Engineer: The target is a GNAT acetyltransferase domain-containing protein from Phyllobacterium. Its site combines helices, strands and loops, and our binder is an 87-residue helical minibinder.

Target sequence: MDADITIRRARDISDFEVAREFVSALGAWDTDINSGAGMPFHEVVAAYFGASPQDLMAKFSEDGADFFIAHIGGEAVGCVGCTDEGDGVGEVHKLYVKPQLRGKRVGLALMTTVMNAMREQGATTARLVTATYMNEAIALYRGLGFEECEPFDPVPDRITMFMQCSLVR

Starting binder: SMDLFEQLEKLKKLISKDNPFLQYLYKKLSEMIKEWAKDPKKYKRMQKREEPIFDLIFKAIEKYNNGKIDNETLIEEIHYIIRMMRQ

Computed backbone of the complex, before any changes:
């Protein structure tokens, strides 16, 4: 029997304390995958892990931004955020689900919620940046209608993947 | 708090004309900032968001200029900065 997933908008500093822990876990996982080549980029890792709850709250409190935390049985189990990039474009950030709960249910619920929030802000296109080794996330994005798109960062490499999806149906 | 065009000027002073990757990076960042400058609200928002990214890029370039990392490592670090900090 599937447990009920409750998703709430993060609003106060205690919510962003939880968000910081999930962002740190995501960064630790990403660092572990990349450090196998012996290339720890300590300043980047420190900046990613060192994002304070105040910094996260400031970023996701900008106009057109949102952040969501998923709960099962009162326990926080995952998160996702978005920002307004202008010109009808919303960008998804910080999708994370605890390893024990990974599958399409929690991630799907979070993505559906954040995509609806972008629609409410007037976005017509959702976009994201990920990496080719994020296989479970990529499969989820494709299932939601995301497809690879032209890079929107200045110097893309082969392992950086850019995806977008229409929010208009 | 440094203006995005001031960030570009600092970048230009740090990069070698003999490094094609850094010259291309400068070109692409300059194009992006010029587009943002067409809308003052967007420009100010992006200035705030891009400041830590520029800080990390400058540190990577300084390590390269001081011989602490090679060109391949510099390129990988800049790609990682952009991928991580924009997620």
């Amino acid at each position: 029997m599937d447990a009920d997933i409750t998703i709430r908008r993060a609003r106060d500093i205690s919510d962003f304390e939880v968000a910081r822990e999930f962002v740190s876990a995501l960064g630790a996982w990403d660092t572990d995958i990349n450090s196998g080549a012996g290339m720890p980029f300590h300043e980047v890792v420190a900046a990613y892990f060192g994002a304070s709850p105040q910094d996260l709250m400031a970023k996701f409190s900008e106009d057109g931004a949102d952040f969501f935390i998923a709960h099962i049985g009162g326990e926080a189990v995952g998160c996702v955020g978005c920002t307004d990039e202008g010109d009808g474009v919303g960008e998804v950030h910080k999708l994370y689900v605890k390893p024990q709960l990974r599958g399409k249910r929690v991630g799907l619920a979070l993505m559906t919620t954040v995509m609806n929030a972008m629609r409410e802000q007037g976005a017509t296109t959702a976009r994201l940046v990920t990496a080719t080794y994020m296989n479970e996330a990529i499969a989820l994005y494709r299932g939601l209608g995301f497809e690879e798109c032209e890079p929107f960062d200045p110097v893309p490499d082969r392992i950086t993947m850019f995806m977008q999806c229409s929010l208009v149906r | 708090s440094m203006d995005l065009f001031e960030q570009l000027e600092k970048l230009k002073k740090l990069i070698s004309k003999d490094n094609p990757f850094l010259q291309y990076l400068y070109k692409k960042l300059s194009e992006m900032i010029k587009e943002w400058a067409k809308d003052p609200k967007k420009y100010k928002r992006m200035q705030k968001r891009e400041e830590p990214i520029f800080d990390l890029i400058f540190k990577a370039i300084e390590k390269y200029n001081n011989g602490k990392i090679d060109n391949e490592t510099l390129i990988e670090e800049i790609h990682y900065i952009i991928r991580m900090m924009r997620q």

How do they meet?

Analyst: All structures and binding effects here are computed predictions, not laboratory measurements. Binder helix 2 lies against the target's P154 and V155. Helix 3 reaches the acidic target residues E62 and E85, while helix 4 spans the target surface from F41 and V44 to D153 and D157.

Engineer: Binder P52, in helix 3, has no steady target contact. After the P52→I mutation, does predicted binding go down?

Analyst: No, it stays about level. Isoleucine reaches the target's A47, but that small contact apparently adds little. We keep the starting design.

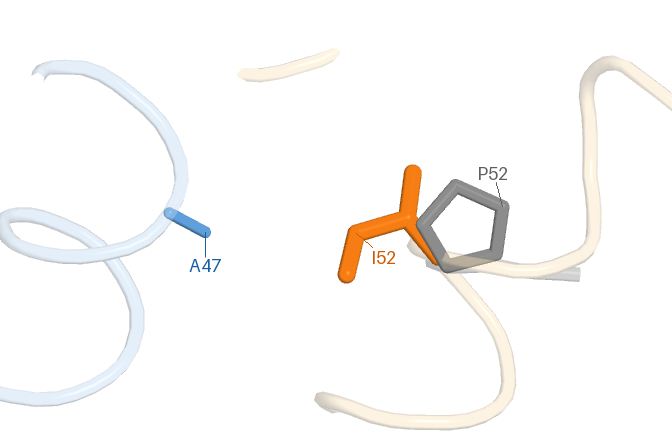
P52→I beside target A47, with the old side chain gray, the new one orange and target residues blue. Only one of the repeated predictions is pictured each time, with dashes for its possible hydrogen bonds; the text goes by what most predictions agree on, which may be fewer bonds.

Engineer: Binder Y80, in helix 4, hydrogen-bonds to target D30 and rests on F41 and V44. The binder's terminal Q87 bonds through its backbone to target K94. Does Y80→N + Q87→D lose affinity?

Analyst: Yes, the predicted loss is large, and no reliable bound arrangement emerges. Asparagine probably cannot replace the ring's packing and reach, and aspartate may repel target D30, but the effects aren't separated.

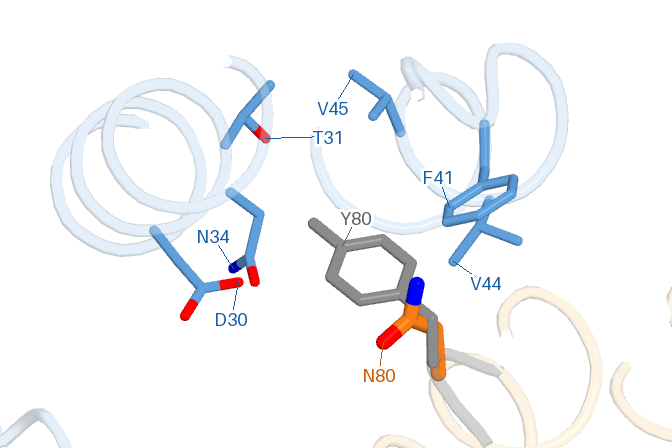
Y80→N laid onto the earlier pose, near target D30, F41 and V44.

Engineer: In helix 2, binder K28 touches target P154; in helix 3, L56 touches target E43, V44 and A47. Should K28→V + L56→V bind worse than the best design so far?

Analyst: Yes, it is predicted to bind worse, with its placement uncertain. Valine is shorter than either residue and less comfortable in a helix, so either mutation could be responsible.

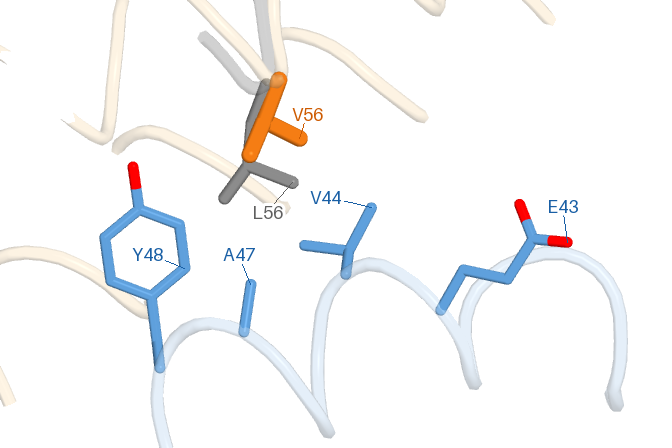
L56→V beside target E43, V44, A47 and Y48.

Engineer: Binder Y24, in helix 2, leans on target V155. Does binding fall after Y24→W?

Analyst: Yes, predicted binding falls sharply. There is no dependable complex to inspect, but the larger tryptophan may not fit against this target loop.

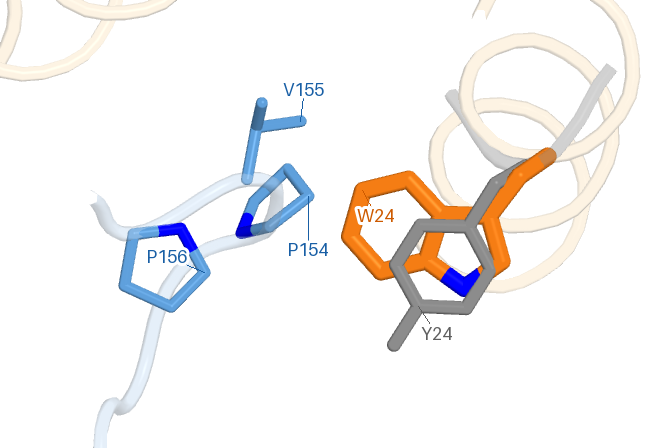
Y24→W beside target P154, V155 and P156.

Engineer: Binder E77, in helix 4, touches target F41 near the similarly charged E43, and Q87 has its backbone bond to target K94. Does E77→M + Q87→E cost affinity?

Analyst: No, modelled affinity is roughly preserved, and the pair isn't adopted. Methionine keeps the F41 contact, while the new glutamate sits near target D30. Binder R86 gains a salt bridge to target E91 and contact with V129, but approaches the positive R127. Relieving one repulsion while adding others may even out.

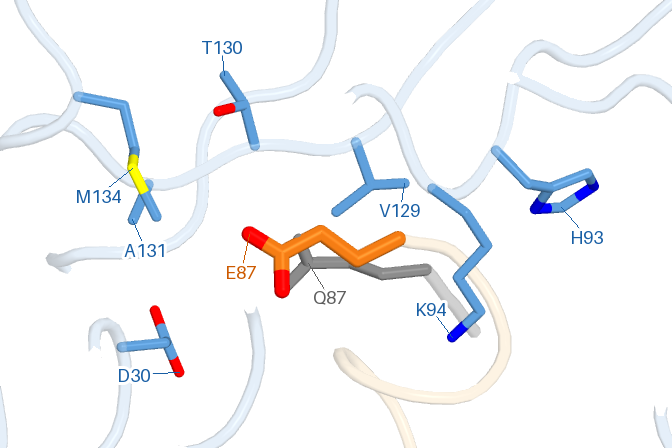
Q87→E near target D30, K94, V129 and M134.

Engineer: Binder R49, in helix 3, forms salt bridges with target E62 and E85, touches T83 and bonds to D84's backbone. Binder E77 lies on target F41. Would you expect R49→E + E77→T to bind worse?

Analyst: Yes, it is expected to trail the starting design, and its position is unresolved. Reversing a charge beside acidic residues is the likelier cause, though threonine may also weaken helix 4.

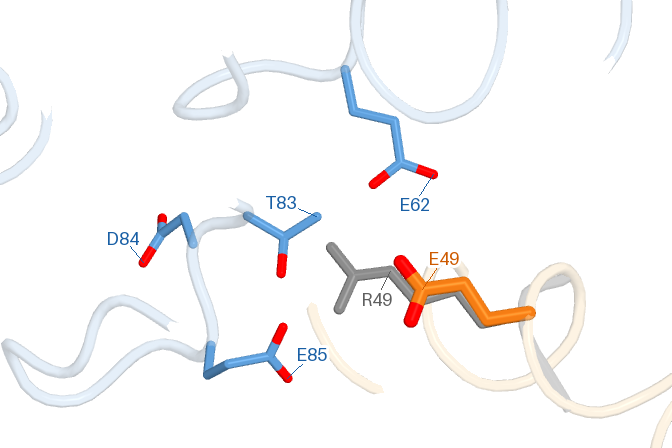
R49→E laid onto the earlier pose, near target E62, T83, D84 and E85.

Engineer: Binder K59, in helix 3, has no regular partner, while Y80 meets target D30, F41 and V44, and Q87 meets target K94. Does binding drop with K59→R + Y80→F + Q87→E?

Analyst: Yes, the computed drop is large, leaving no trustworthy contacts. Phenylalanine lacks the hydroxyl that bonds to target D30, which makes it a suspect. Glutamate at binder position 87 is tolerated alongside E77→M, but could still contribute here, as could the arginine.

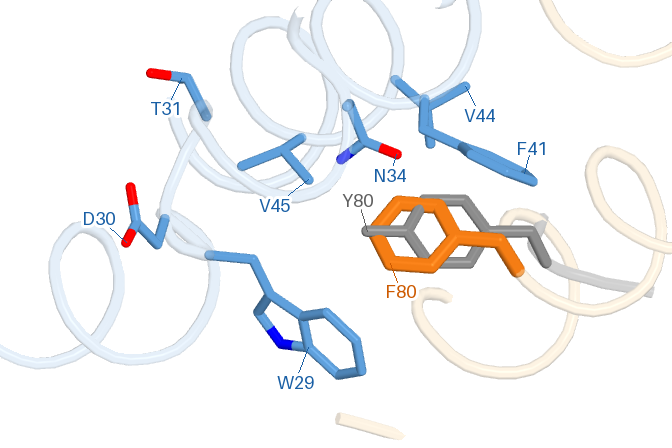
Y80→F among target D30, F41, V44 and V45.

Engineer: Binder L25, in helix 2, contacts target V155. Does the L25→F variant lose affinity?

Analyst: No, predicted affinity holds about steady. The ring also reaches target P154, but binder L29 and I82 lose touch with that proline. It seems to redistribute the packing, so leucine stays.

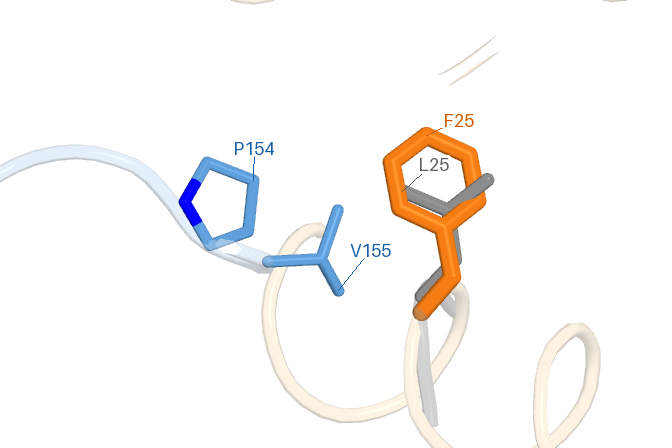
L25→F beside target P154 and V155.

Engineer: Along binder helix 4, T73 grazes target F41, E77 rests on it, and I81 touches target V44. Should T73→I + E77→W + I81→Y bind worse than the best design so far?

Analyst: Yes, the prediction is worse, with no settled binding geometry. Large aromatics a turn apart may crowd this surface, although no single mutation can be blamed.

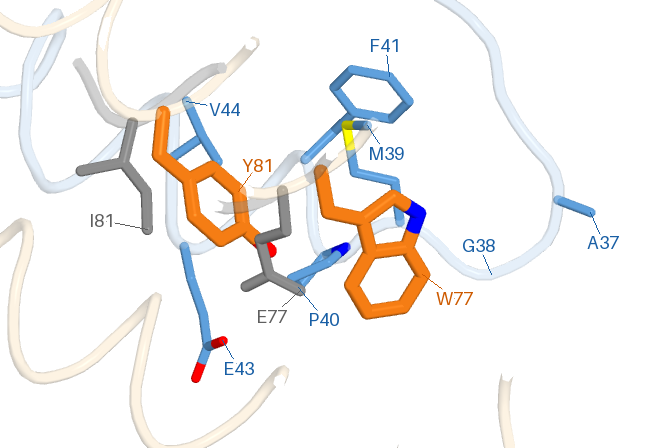
E77→W + I81→Y near target F41, E43 and V44.

Engineer: Binder R45, in helix 3, only brushes target E62, D84, E85 and G86. Does binding go down after R45→Y?

Analyst: No, modelled binding stays about level. Tyrosine also skims the surface. Binder R49 loses its salt bridge to target E62 while binder R86 gains one to target E91, perhaps a fair trade. The starting design remains our reference.

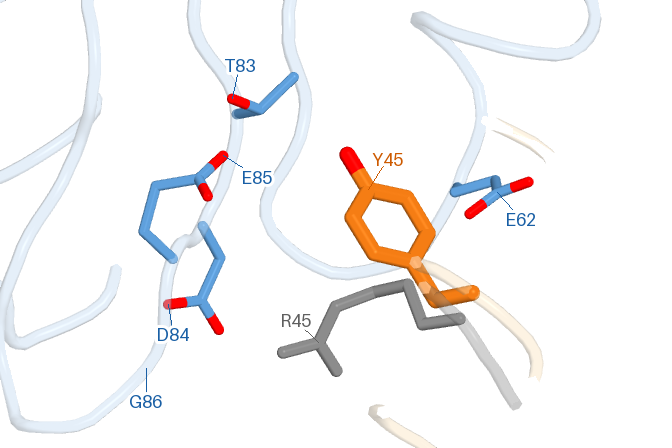
R45→Y near target E62, T83, D84 and E85.

Engineer: Back to binder Q87 and its backbone bond to target K94. Does Q87→I lose affinity?

Analyst: No, it gains a great deal of predicted affinity and becomes the best design so far. Isoleucine nestles against target V129, T130 and M134, keeps the K94 bond and adds one between the two backbones. It probably fills a largely nonpolar recess that suits glutamine and glutamate less well. The salt bridge from binder R86 to target E91 appears too, but it also appears in rounds with no gain.

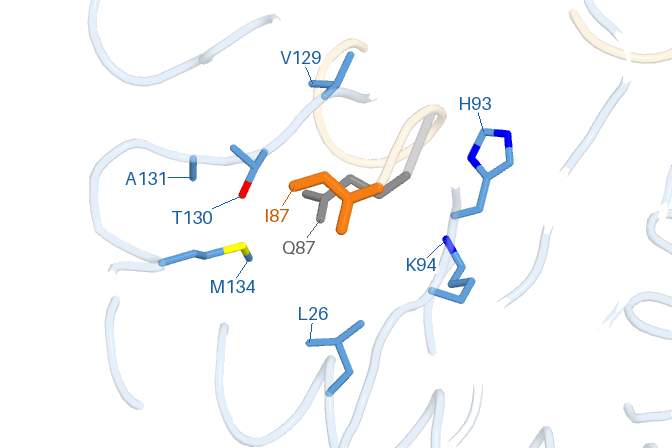
Q87→I among target K94, V129, T130 and M134.

Engineer: In helix 4, binder E76 lightly touches target M39 and F41, and I82 sits against target D153 and P154. Should E76→S + I82→F bind worse than the Q87→I design?

Analyst: No, it is predicted to bind better, and both mutations carry forward. Phenylalanine extends the contact to target V155, while serine just grazes F41. Broader coverage of the loop is a plausible reason, but neither mutation is tested alone.

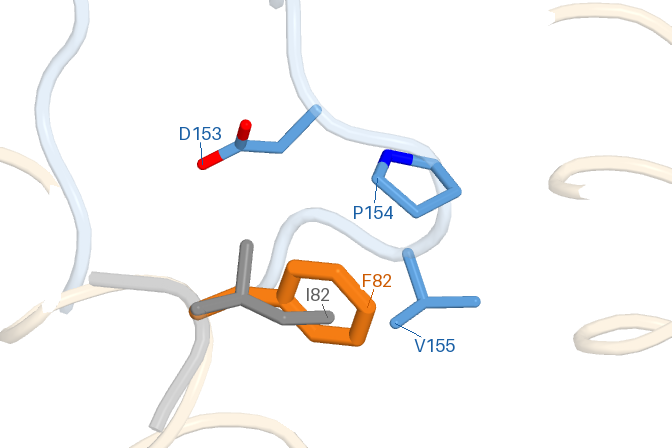
I82→F beside target D153, P154 and V155.

Engineer: Binder M46, in helix 3, skims target E85. In helix 4, F82 covers target D153 through V155, and M85 touches target Y48. Does binding decline with M46→D + F82→Y + M85→S?

Analyst: No, computed binding rises, so all three are kept. Tyrosine and serine retain their predecessors' partners, and binder L25 and M32 gain contact with target P154 and D153, respectively. Yet the aspartate sits near the negative target E85, and binder K42 loses its salt bridge to target D87. Closer loop packing may help, but the contacts don't fully explain the gain.

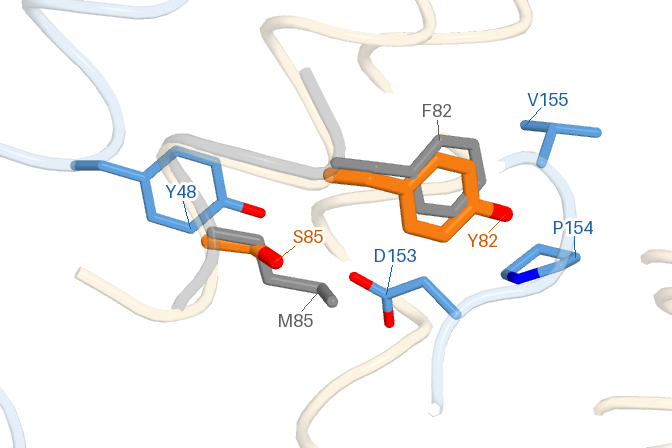
F82→Y + M85→S near target Y48, D153, P154 and V155.

Engineer: Binder L25 now touches both P154 and V155 on the target. Does L25→K give up affinity?

Analyst: Yes, predicted affinity is lost. Lysine keeps only the V155 contact. Given that phenylalanine is tolerated in an earlier round, this patch probably prefers a nonpolar partner to a charged one.

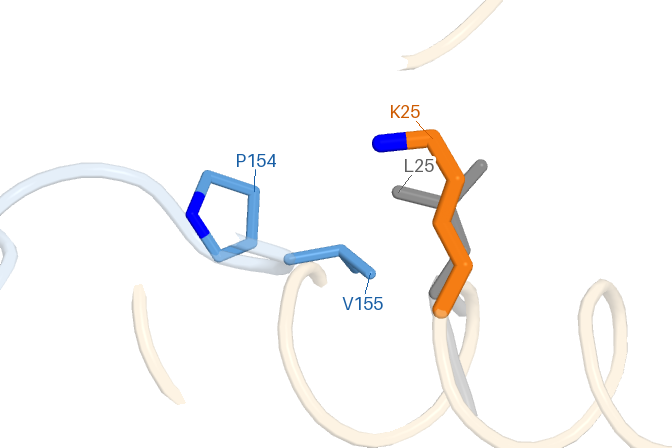
L25→K beside target P154 and V155.

Engineer: Binder Y24 rests on target V155. Binder H79, in helix 4, bonds to that valine's backbone and touches both it and target D157. Should Y24→K + H79→N bind worse than the best design so far?

Analyst: Yes, weaker binding is predicted. Lysine makes no lasting contact, and asparagine bonds to target D157 instead. Both positions let go of V155, which likely accounts for the decline.

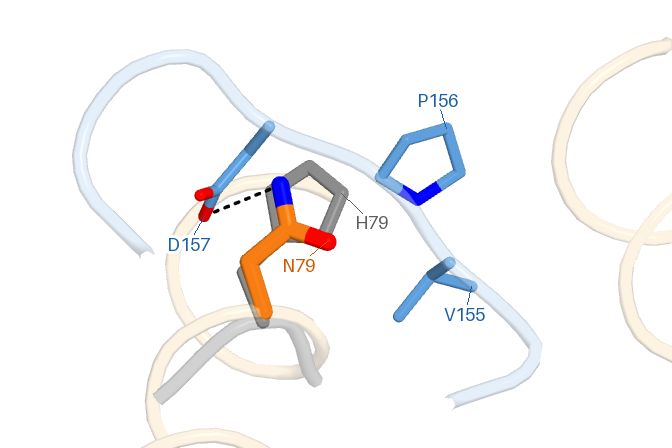
H79→N beside target V155, P156 and D157.

Engineer: Binder S76 now lies against target F41. After S76→V, does binding go down?

Analyst: No, it is modelled as about level. Valine touches the same ring, and its extra nonpolar surface seems to offer little. Serine stays.

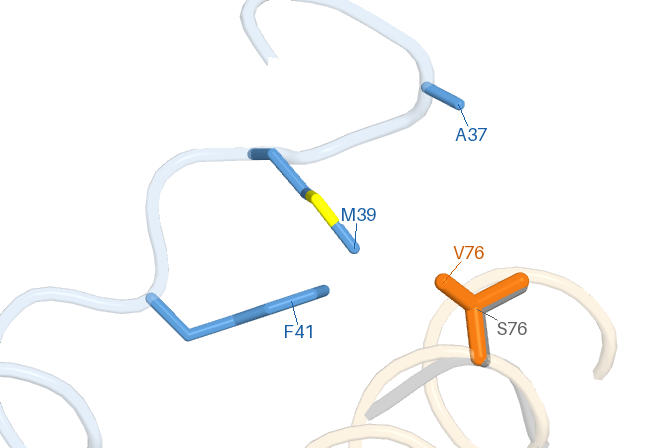
S76→V near target A37, M39 and F41.

Engineer: Binder K28 touches target P154. In helix 3, K42 brushes target E85 and D87, and K48 forms a salt bridge with target E62. Does K28→I + K42→R + K48→N lose affinity?

Analyst: Yes, a large loss is predicted, and the binder shifts. Isoleucine contacts target P154 through P156, arginine pairs with target D153, and asparagine has no steady partner. Binder F21 and Y24 leave target V155, and binder L25 leaves target P154. The new contacts apparently cannot repay those losses, though which mutation drives the shift is unclear.

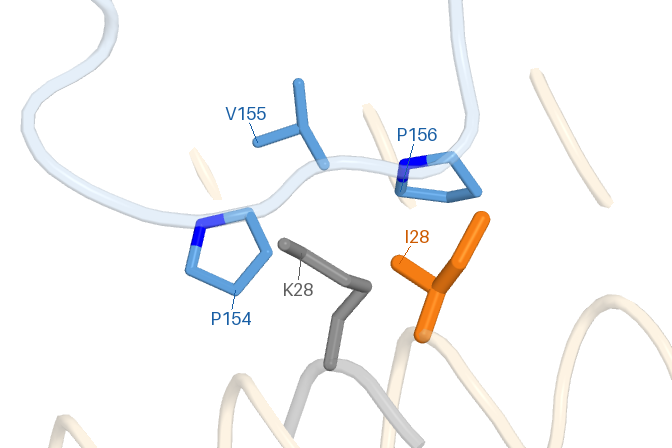
K28→I near target P154, V155 and P156, with the old binder laid onto the new pose.

Engineer: In helix 4, binder M84 fits against target D30, V44, Y48 and F49. Binder R86 forms salt bridges with target E91 and D153, touches V129 and F152 near R127, and bonds through its backbone to H93. Should M84→Y + R86→K bind worse than the best design so far?

Analyst: Yes, far worse in the prediction, with no convincing complex. A rigid tyrosine may not fit where methionine bends, and lysine may not span both acids as arginine does. Either or both could matter.

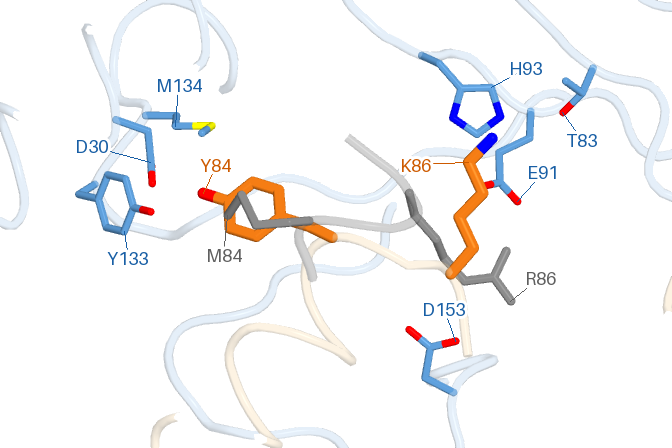
M84→Y + R86→K laid onto the earlier pose, near target D30, E91, H93 and D153.

Engineer: Which design is best overall?

Analyst: The one carrying M46→D + E76→S + I82→Y + M85→S + Q87→I. It is predicted to bind far better than the start, with a confidently modelled interface.

Its sequence: SMDLFEQLEKLKKLISKDNPFLQYLYKKLSEMIKEWAKDPKKYKRDQKREEPIFDLIFKAIEKYNNGKIDNETLISEIHYIYRMSRI

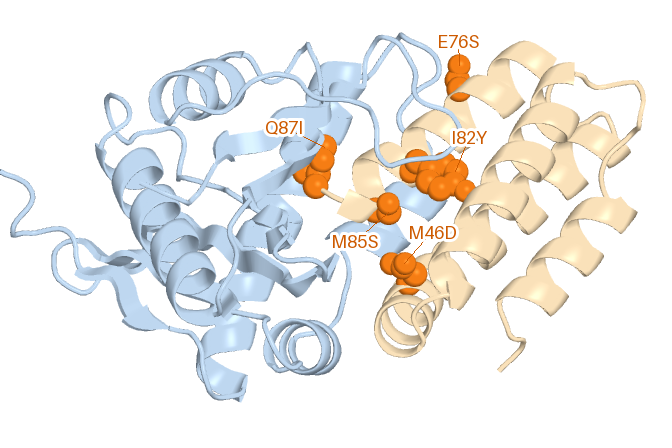
The whole final complex, with the target pale blue, the binder pale orange and side chains that differ from the start as orange spheres.

Engineer: What does this target want from a binder?

Analyst: The predictions favor an interface carried by helix 4 and the binder's tip. The clearest preference is for nonpolar isoleucine at position 87, against target V129, T130 and M134. On evidence from combined mutations, they also favor keeping binder Y80 for its ring and its bond to target D30, flexible M84 beside target Y48, and positive R86 between target E91 and D153.

They favor covering the target's P154 and V155 with tyrosine at binder position 24 and a nonpolar residue at 25, probably helped by histidine at 79 and an aromatic ring at 82. Added nonpolar surface at binder positions 52 and 76 brings no clear predicted benefit.

They disfavor tryptophan at binder position 24 and lysine at 25. Less certainly, they warn against glutamate at 49, bulky aromatics together at 77 and 81, and valines together at 28 and 56.